# Side-chain changes in an antibody Fv against a SnoaL-like protein

The binder, an antibody Fv, covers a surface of helices, loops and neighbouring strands on a SnoaL-like domain-containing protein from an unclassified Phenylobacterium. All structures and outcomes described here are computed by structure prediction, and none has been measured.

Target sequence: MSTATLQVPSAQAAMKAAFDRYHVGWETRDAARIASLHSIDSVFLLHDGSPAVVGRENIRRHVEGLFETYPGLAFEPAHRTLFGDGRWVFDYTMVLGSADKKARVKMVDVVDVNAAGEVTRKEVFLDPAEAQAALAGAGLA

Starting design: VH: QVQLQQSGAELARPGASVKLSCKASGYTSSFDSVQWLKQRPGQGLEWIGAIYSFFGTTKFTQKFKDKATLTADKSSTTAYMQLSSLASEDSAVYYCARYDGGLSSIAYWGQGTTLTVSS VL: QAVVTQESALTTSPGETVTLTCRSSTGAVTDDHRANWVQEKPDHLFTGLIGGTSNRTPGVPARFSGSLIGDKAALIITGAQTEDEAIYFCALRYNLIWVFGGGTKLTVL

The predicted pose of the binder on its target:
């Protein structure tokens, strides 16, 4: 008698699916969608000396502010991303500004994800001096 | 809930510099920049510039880009504006305000700092 | 350089609805201009009332609302009260630069 084996995605495959689902909101600039994929008490922290943003609603408002501040915010297609068990690491370049004057900011996100596929903690690492210089060169500083 | 306390009145000579401060208390999670504004007696408001908490960037109206320098000390939640090469037209009340990106609003204002430039 | 234009003065009475307008020299005001309304009361007391065209700051009375009307941003005070006598500034954002109007002095008699 053949028992049906439930096919469980690998932790890596499940994490890639969560990553892809999460980044639709960033690609479409949909702060409400992004926030809906954070847990209720999720933490968002930019490592430039900024205070942490705690809670889904506060994250929504923070992301709205980010899109408002940087209307040309986008990501370069090339990235290095590691998919683990309950965590992804996203090594990428964020692009700000217009086609004629772009700031390119190198970033690494370390993101914790719960069993329901929600982001519980997102830490964004960058070199603040390099980011400031890039923004100044693009007329955004 | 968010309150901004600005430094006290300043008296300066032409050609000098002054550094004004703006300290936040009652911090909320929904702000992304500190705005600075100028109001001369009987005049409207002029936006000088902003310093952004995300990347520490600054942005100025062209008129003020060589007059004002904006900095911040995140450990003390204090923003600063330095005004250089002071002249009589720099006599004004200067305000700091916090932009709330979630509301798209310059929502919370300090009490103002009066600067008098006289010989 | 963009210019933001407001009525210099308006008079209303308690209980009346009054509309303040905000025009851009560059064309129609849109949501991208993030229209802001700021109230100045005596002794330099500034309060942000409305941002992003229509978003009321927490604690601002519900009688204050904001919208786009035709090519302009509008602040609507429904049922004006005597304490609403103040100067009201409009601000519009152009490529991360804010431009303030000259302010509207509202008298409530």

Numbering runs sequentially along each chain. Binder residues are marked VH or VL, and all others belong to the target. Each variant is compared with the template, the best design up to that point.

## Aspartate at VH 29 and serine at VH 58

If aspartate is introduced in place of VH Ser29 and serine in place of VH Thr58, binding is predicted to weaken. Both original residues are peripheral: VH Ser29, in CDR-H1, grazes Val53, and VH Thr58, in CDR-H2, brushes Leu140 and Ala141. The variant has no reliable pose, and such faint contacts do not explain why. Neither change is kept.

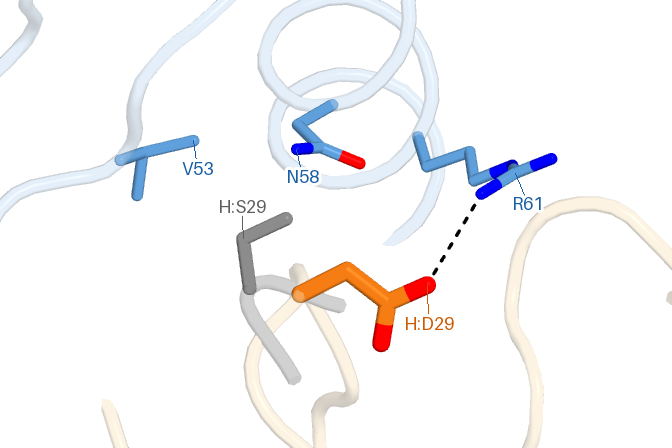
Aspartate in place of VH Ser29 near target Val53, Asn58 and Arg61, with the old side chain gray, the new one orange and target residues blue. In every panel, a dashed line is a polar contact in that particular model; the text goes by what most predictions agree on, which may be fewer bonds.

## Serine at VH 56 and proline at VH 101

Applied to the template, serine in place of VH Gly56 with proline in place of VH Gly101 is predicted to favor binding. VH 56 makes no lasting contact in either form. In CDR-H3, VH Gly101 only skims Glu64, Gly65 and Glu68, whereas proline packs against Gly65. VL Arg34 also gains a hydrogen bond to the Glu68 backbone, and VL Leu96 reaches Tyr70.

A helical glycine leaves room for a compact ring, and proline may stiffen the loop, although the serine could also contribute. Both changes enter the template.

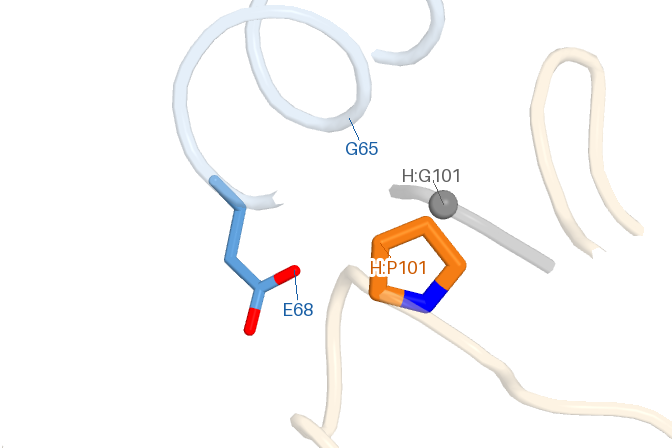
Proline in place of VH Gly101, with target Gly65 and Glu68.

## Leucine at VH 31 and isoleucine at VH 99

With leucine in place of VH Phe31 and isoleucine in place of VH Tyr99, predicted affinity falls. VH Phe31 packs against His62, Gly65, Leu66 and Tyr70, while VH Tyr99 lies against Glu68 and hydrogen-bonds to it. Neither replacement holds a steady contact, perhaps because each lacks the reach of a ring. VH Phe54 gains a backbone hydrogen bond to Tyr70, but the recently gained VL contacts disappear. The template stands.

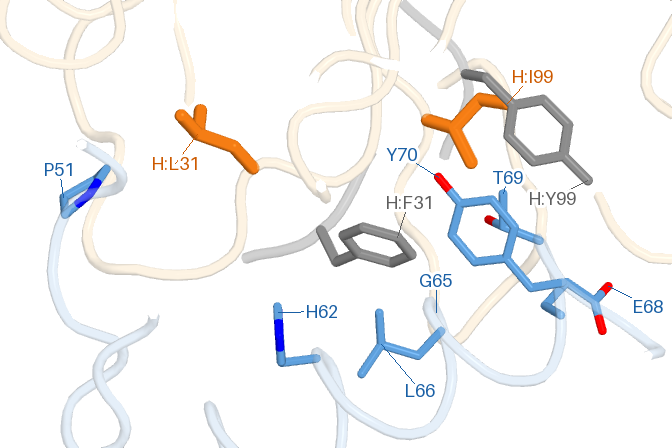
Leucine in place of VH Phe31 and isoleucine in place of VH Tyr99, with target residues including His62, Gly65, Leu66, Glu68 and Tyr70.

## Tyrosine at VH 55

The variant with tyrosine in place of VH Phe55 is predicted to bind far worse than the template. This CDR-H2 phenylalanine sits among Leu46, Met94, Met107 and Leu126, and its backbone hydrogen-bonds to Asp48. With tyrosine, no dependable pose emerges. The added hydroxyl probably finds neither room nor a polar partner in this hydrophobic patch. The change is discarded.

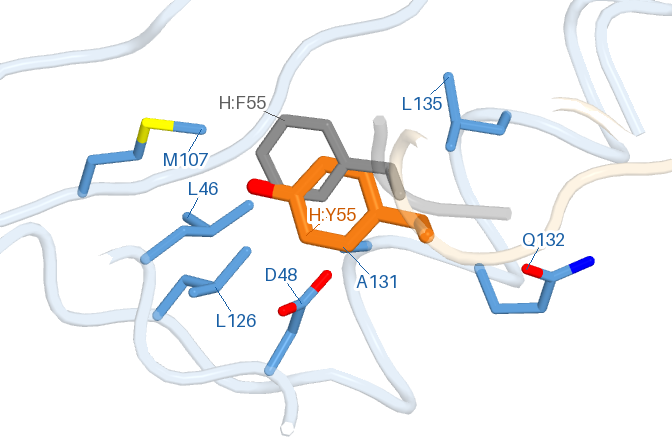
Tyrosine in place of VH Phe55, with target residues including Leu46, Asp48, Met107 and Leu126.

## Glutamate at VH 56 and leucine at VL 93

Glutamate in place of VH Ser56, together with leucine in place of VL Arg93, is predicted to be strongly affinity-reducing. VH Ser56 has no steady contact, but VL Arg93, in CDR-L3, forms a salt bridge with Glu68 and a hydrogen bond to its backbone. Leucine's side chain can supply neither, and the variant cannot be placed with confidence. The lost arginine is the likelier cause, though the added negative charge may matter too. Both changes are dropped.

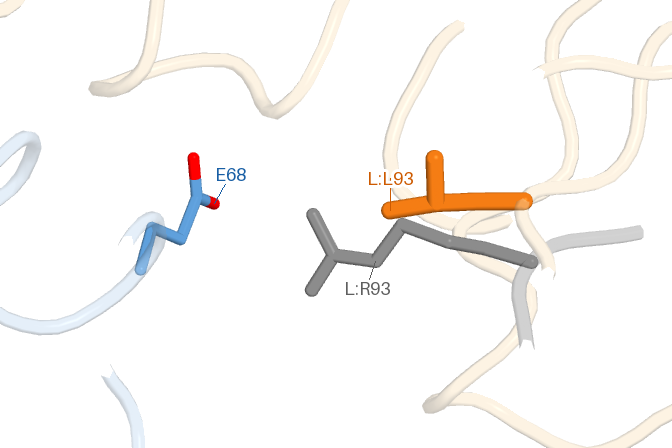
Leucine in place of VL Arg93, with target Glu68.

## Asparagine at VL 93

If asparagine alone is introduced in place of VL Arg93, binding is expected to weaken sharply. The arginine's salt bridge and hydrogen bond to Glu68 again give way to an uncertain pose. Asparagine is polar but short and neutral, which suggests that this position needs reach, positive charge or both. Arginine stays.

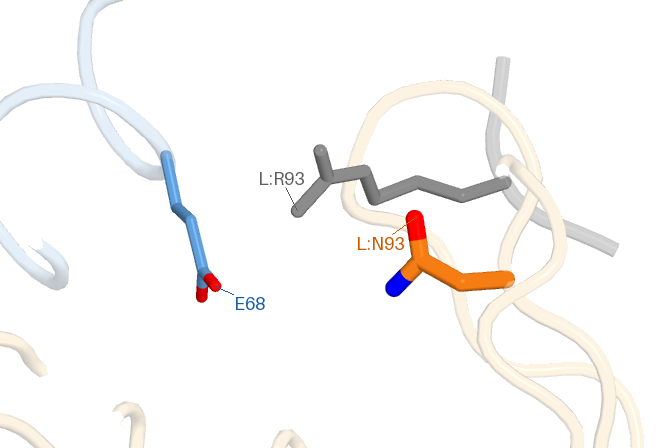
Asparagine in place of VL Arg93, with target Glu68.

## Histidine at VH 32

Applied to the template, histidine in place of VH Asp32 favors binding in the prediction. The CDR-H1 aspartate has no stable contact, whereas histidine packs on Gly65 and hydrogen-bonds to Thr69. The change also removes a negative charge near an acidic helix. These gains appear to outweigh the loss of VH Phe31 packing on His62, Gly65 and Leu66. The histidine is carried forward.

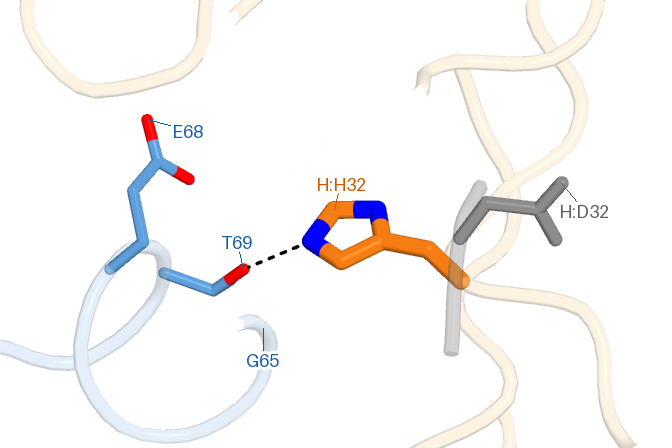
Histidine in place of VH Asp32, with target Gly65, Glu68 and Thr69.

## Lysine at VH 58

With lysine in place of VH Thr58, predicted affinity stays about where it was. Both residues make the same backbone-to-backbone hydrogen bond with Leu140, which plausibly explains the tolerance. VH Ser104 gains a hydrogen bond to Glu68 without evident benefit. The template keeps threonine.

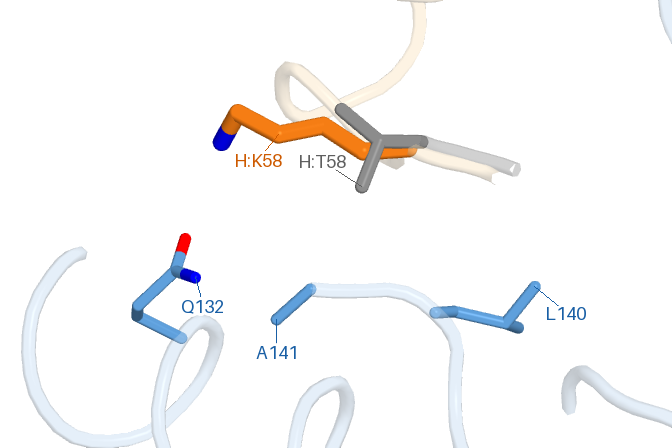
Lysine in place of VH Thr58, with target Gln132, Leu140 and Ala141.

## Isoleucine at VH 55 and phenylalanine at VH 99

The variant with isoleucine in place of VH Phe55 and phenylalanine in place of VH Tyr99 is judged better in predicted binding. VH Phe55 here packs against Leu46, Met94, Leu96, Met107, Leu126 and Leu135. Isoleucine retains only Leu135 and makes a backbone hydrogen bond to Asp48. At VH 99, the ring still rests on Glu68 but loses its hydrogen bond. Meanwhile, VH Ser104 hydrogen-bonds to Glu68 and VH Thr57 packs on Tyr70.

The changed residues lose contacts overall, so the benefit may come from how their neighbours settle. Neither change can be credited alone, and both join the template.

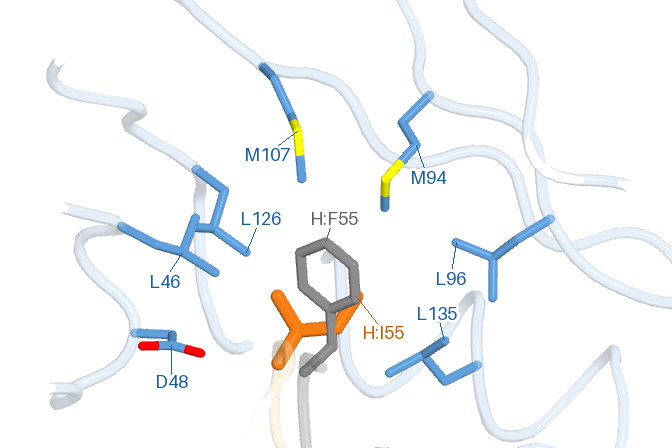
Isoleucine in place of VH Phe55, with target residues including Leu46, Asp48, Met94, Leu126 and Leu135.

## Glutamate at VH 30 and phenylalanine at VH 101

Glutamate in place of VH Ser30, combined with phenylalanine in place of VH Pro101, is computed to be severely affinity-reducing. VH 30 has no steady contact before or after. VH Pro101 fits against Gly65 and Glu68, but the variant adopts a different pose, with the phenylalanine on Phe19, His23, Glu27, Phe75, Pro77 and Phe90. The large ring may not fit against the original helix, though the glutamate's part is unresolved. Neither change is retained.

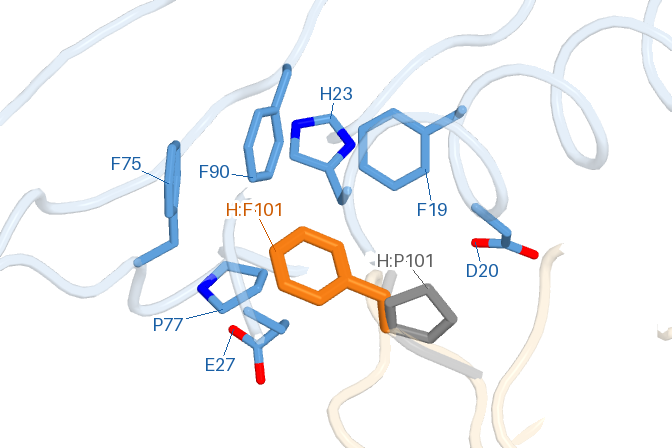
Phenylalanine in place of VH Pro101, with the old binder laid onto the new pose near target residues including Phe19, His23, Phe75 and Phe90.

## Tryptophan at VH 57 and tyrosine at VH 99

If tryptophan is introduced in place of VH Thr57 and tyrosine in place of VH Phe99, modelled binding weakens. Like threonine, tryptophan hydrogen-bonds to Tyr70 and packs on Tyr70 and Leu135, and it also reaches Leu140. Tyrosine restores the hydrogen bond to Glu68. Elsewhere, VH Ile55 gains packing on Leu126 and VH Lys74 a hydrogen bond to Ser50.

Against these gains, VH Thr58 loses its backbone hydrogen bond with Leu140, possibly displaced by the bulky indole. The cause remains uncertain, and the template is unchanged.

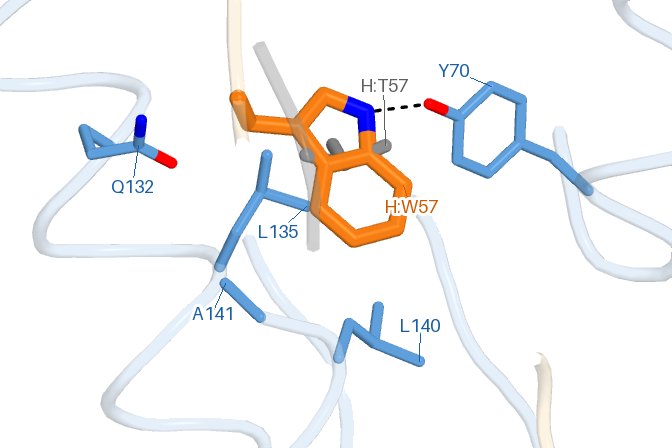
Tryptophan in place of VH Thr57, with target residues including Tyr70, Leu135 and Leu140.

## Alanine at VH 53

Applied to the template, alanine in place of VH Ser53 is predicted to disfavor binding. Both residues only graze Asp48 and Ser50, and VH Ile55 gains packing on Leu126, so the contacts do not account for the result. The serine hydroxyl may help shape CDR-H2, and serine is kept.

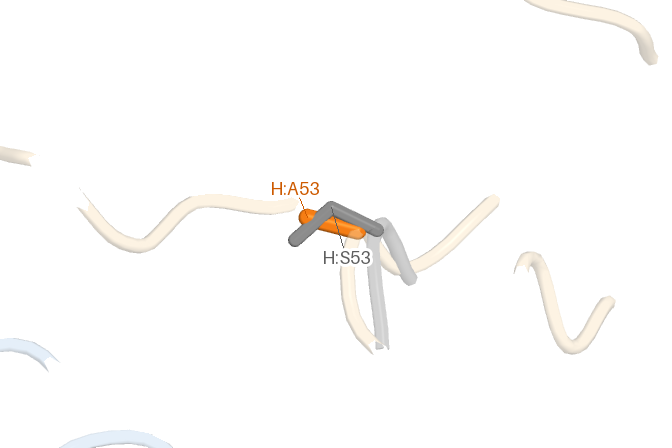
Alanine in place of VH Ser53, with no target residue close enough to be drawn.

## Asparagine at VL 34

With asparagine in place of VL Arg34, predicted affinity falls steeply. This CDR-L1 arginine packs against Glu68 and forms a salt bridge with it, and the variant has no trustworthy pose. As at VL 93, a short neutral amide seems unable to replace a long cation. The change is not adopted.

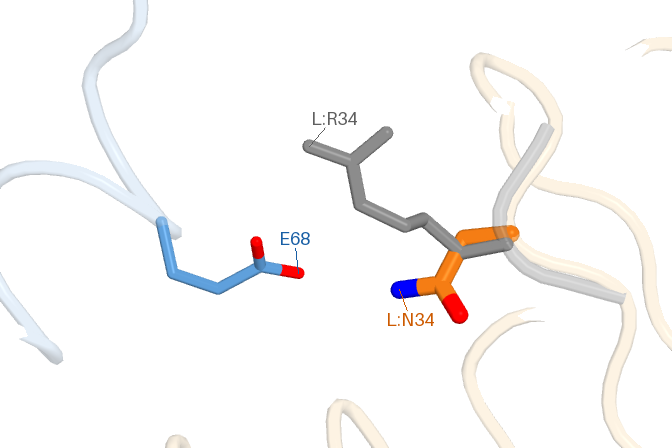
Asparagine in place of VL Arg34, with the variant laid onto the earlier design's pose beside target Glu68.

## Asparagine at VH 32

The variant with asparagine in place of VH His32 is predicted to bind better than the template. Histidine at this stage hydrogen-bonds to Thr69 and the Gly65 backbone, and asparagine keeps both bonds while giving up the packing on Gly65. In CDR-H2, VH Phe54 gains Leu135, VH Ile55 shifts from Leu135 to Leu126 and Ala131, and VH Thr57 loses Tyr70. The smaller amide may supply the same polar links while letting the loops settle more comfortably. The change is kept.

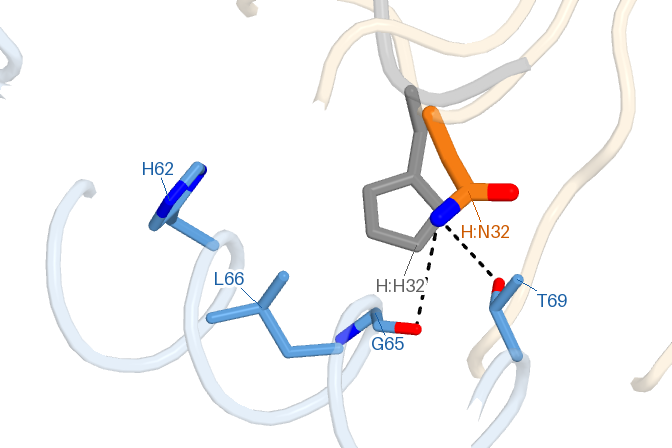
Asparagine in place of VH His32, with target His62, Gly65, Leu66 and Thr69.

## The resulting design and what the target wants

This variant is the best overall, with a confidently modelled interface and far better predicted binding than the starting design. It differs from the start by Asn32, Ile55, Ser56, Phe99 and Pro101, all in VH.

Final design: VH: QVQLQQSGAELARPGASVKLSCKASGYTSSFNSVQWLKQRPGQGLEWIGAIYSFISTTKFTQKFKDKATLTADKSSTTAYMQLSSLASEDSAVYYCARFDPGLSSIAYWGQGTTLTVSS VL: QAVVTQESALTTSPGETVTLTCRSSTGAVTDDHRANWVQEKPDHLFTGLIGGTSNRTPGVPARFSGSLIGDKAALIITGAQTEDEAIYFCALRYNLIWVFGGGTKLTVL

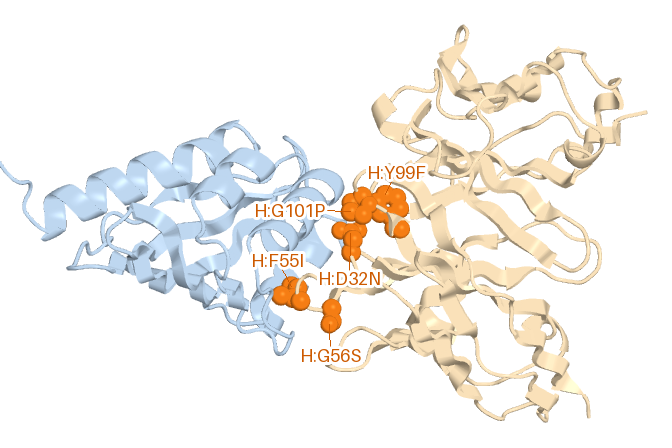
The whole final complex, with the target pale blue, the binder pale orange and side chains that differ from the start as orange spheres.

The predictions favor a binder that surrounds Glu68, with salt bridges from VL Arg34 and VL Arg93, a hydrogen bond from VH Ser104 and a ring at VH 99. On the same helix, they favor a small neutral hydrogen-bond donor at VH 32 for Thr69 and the Gly65 backbone, and compact packing by VH Pro101.

The adjoining hydrophobic surface appears to want nonpolar side chains: VH Phe54 covers Leu46, Tyr70, Met94 and Leu135, while VH Ile55 packs on Leu126 and Ala131 and hydrogen-bonds through its backbone to Asp48 and Gln132. The support for the particular residues at VH 55, 56, 99 and 101 comes from paired changes.

The predictions argue most clearly against replacing either arginine with a neutral residue or placing tyrosine at VH 55, and also against alanine at VH 53. From paired changes alone, they caution against bulky rings at VH 57 and 101 and against removing the rings at VH 31 and 99.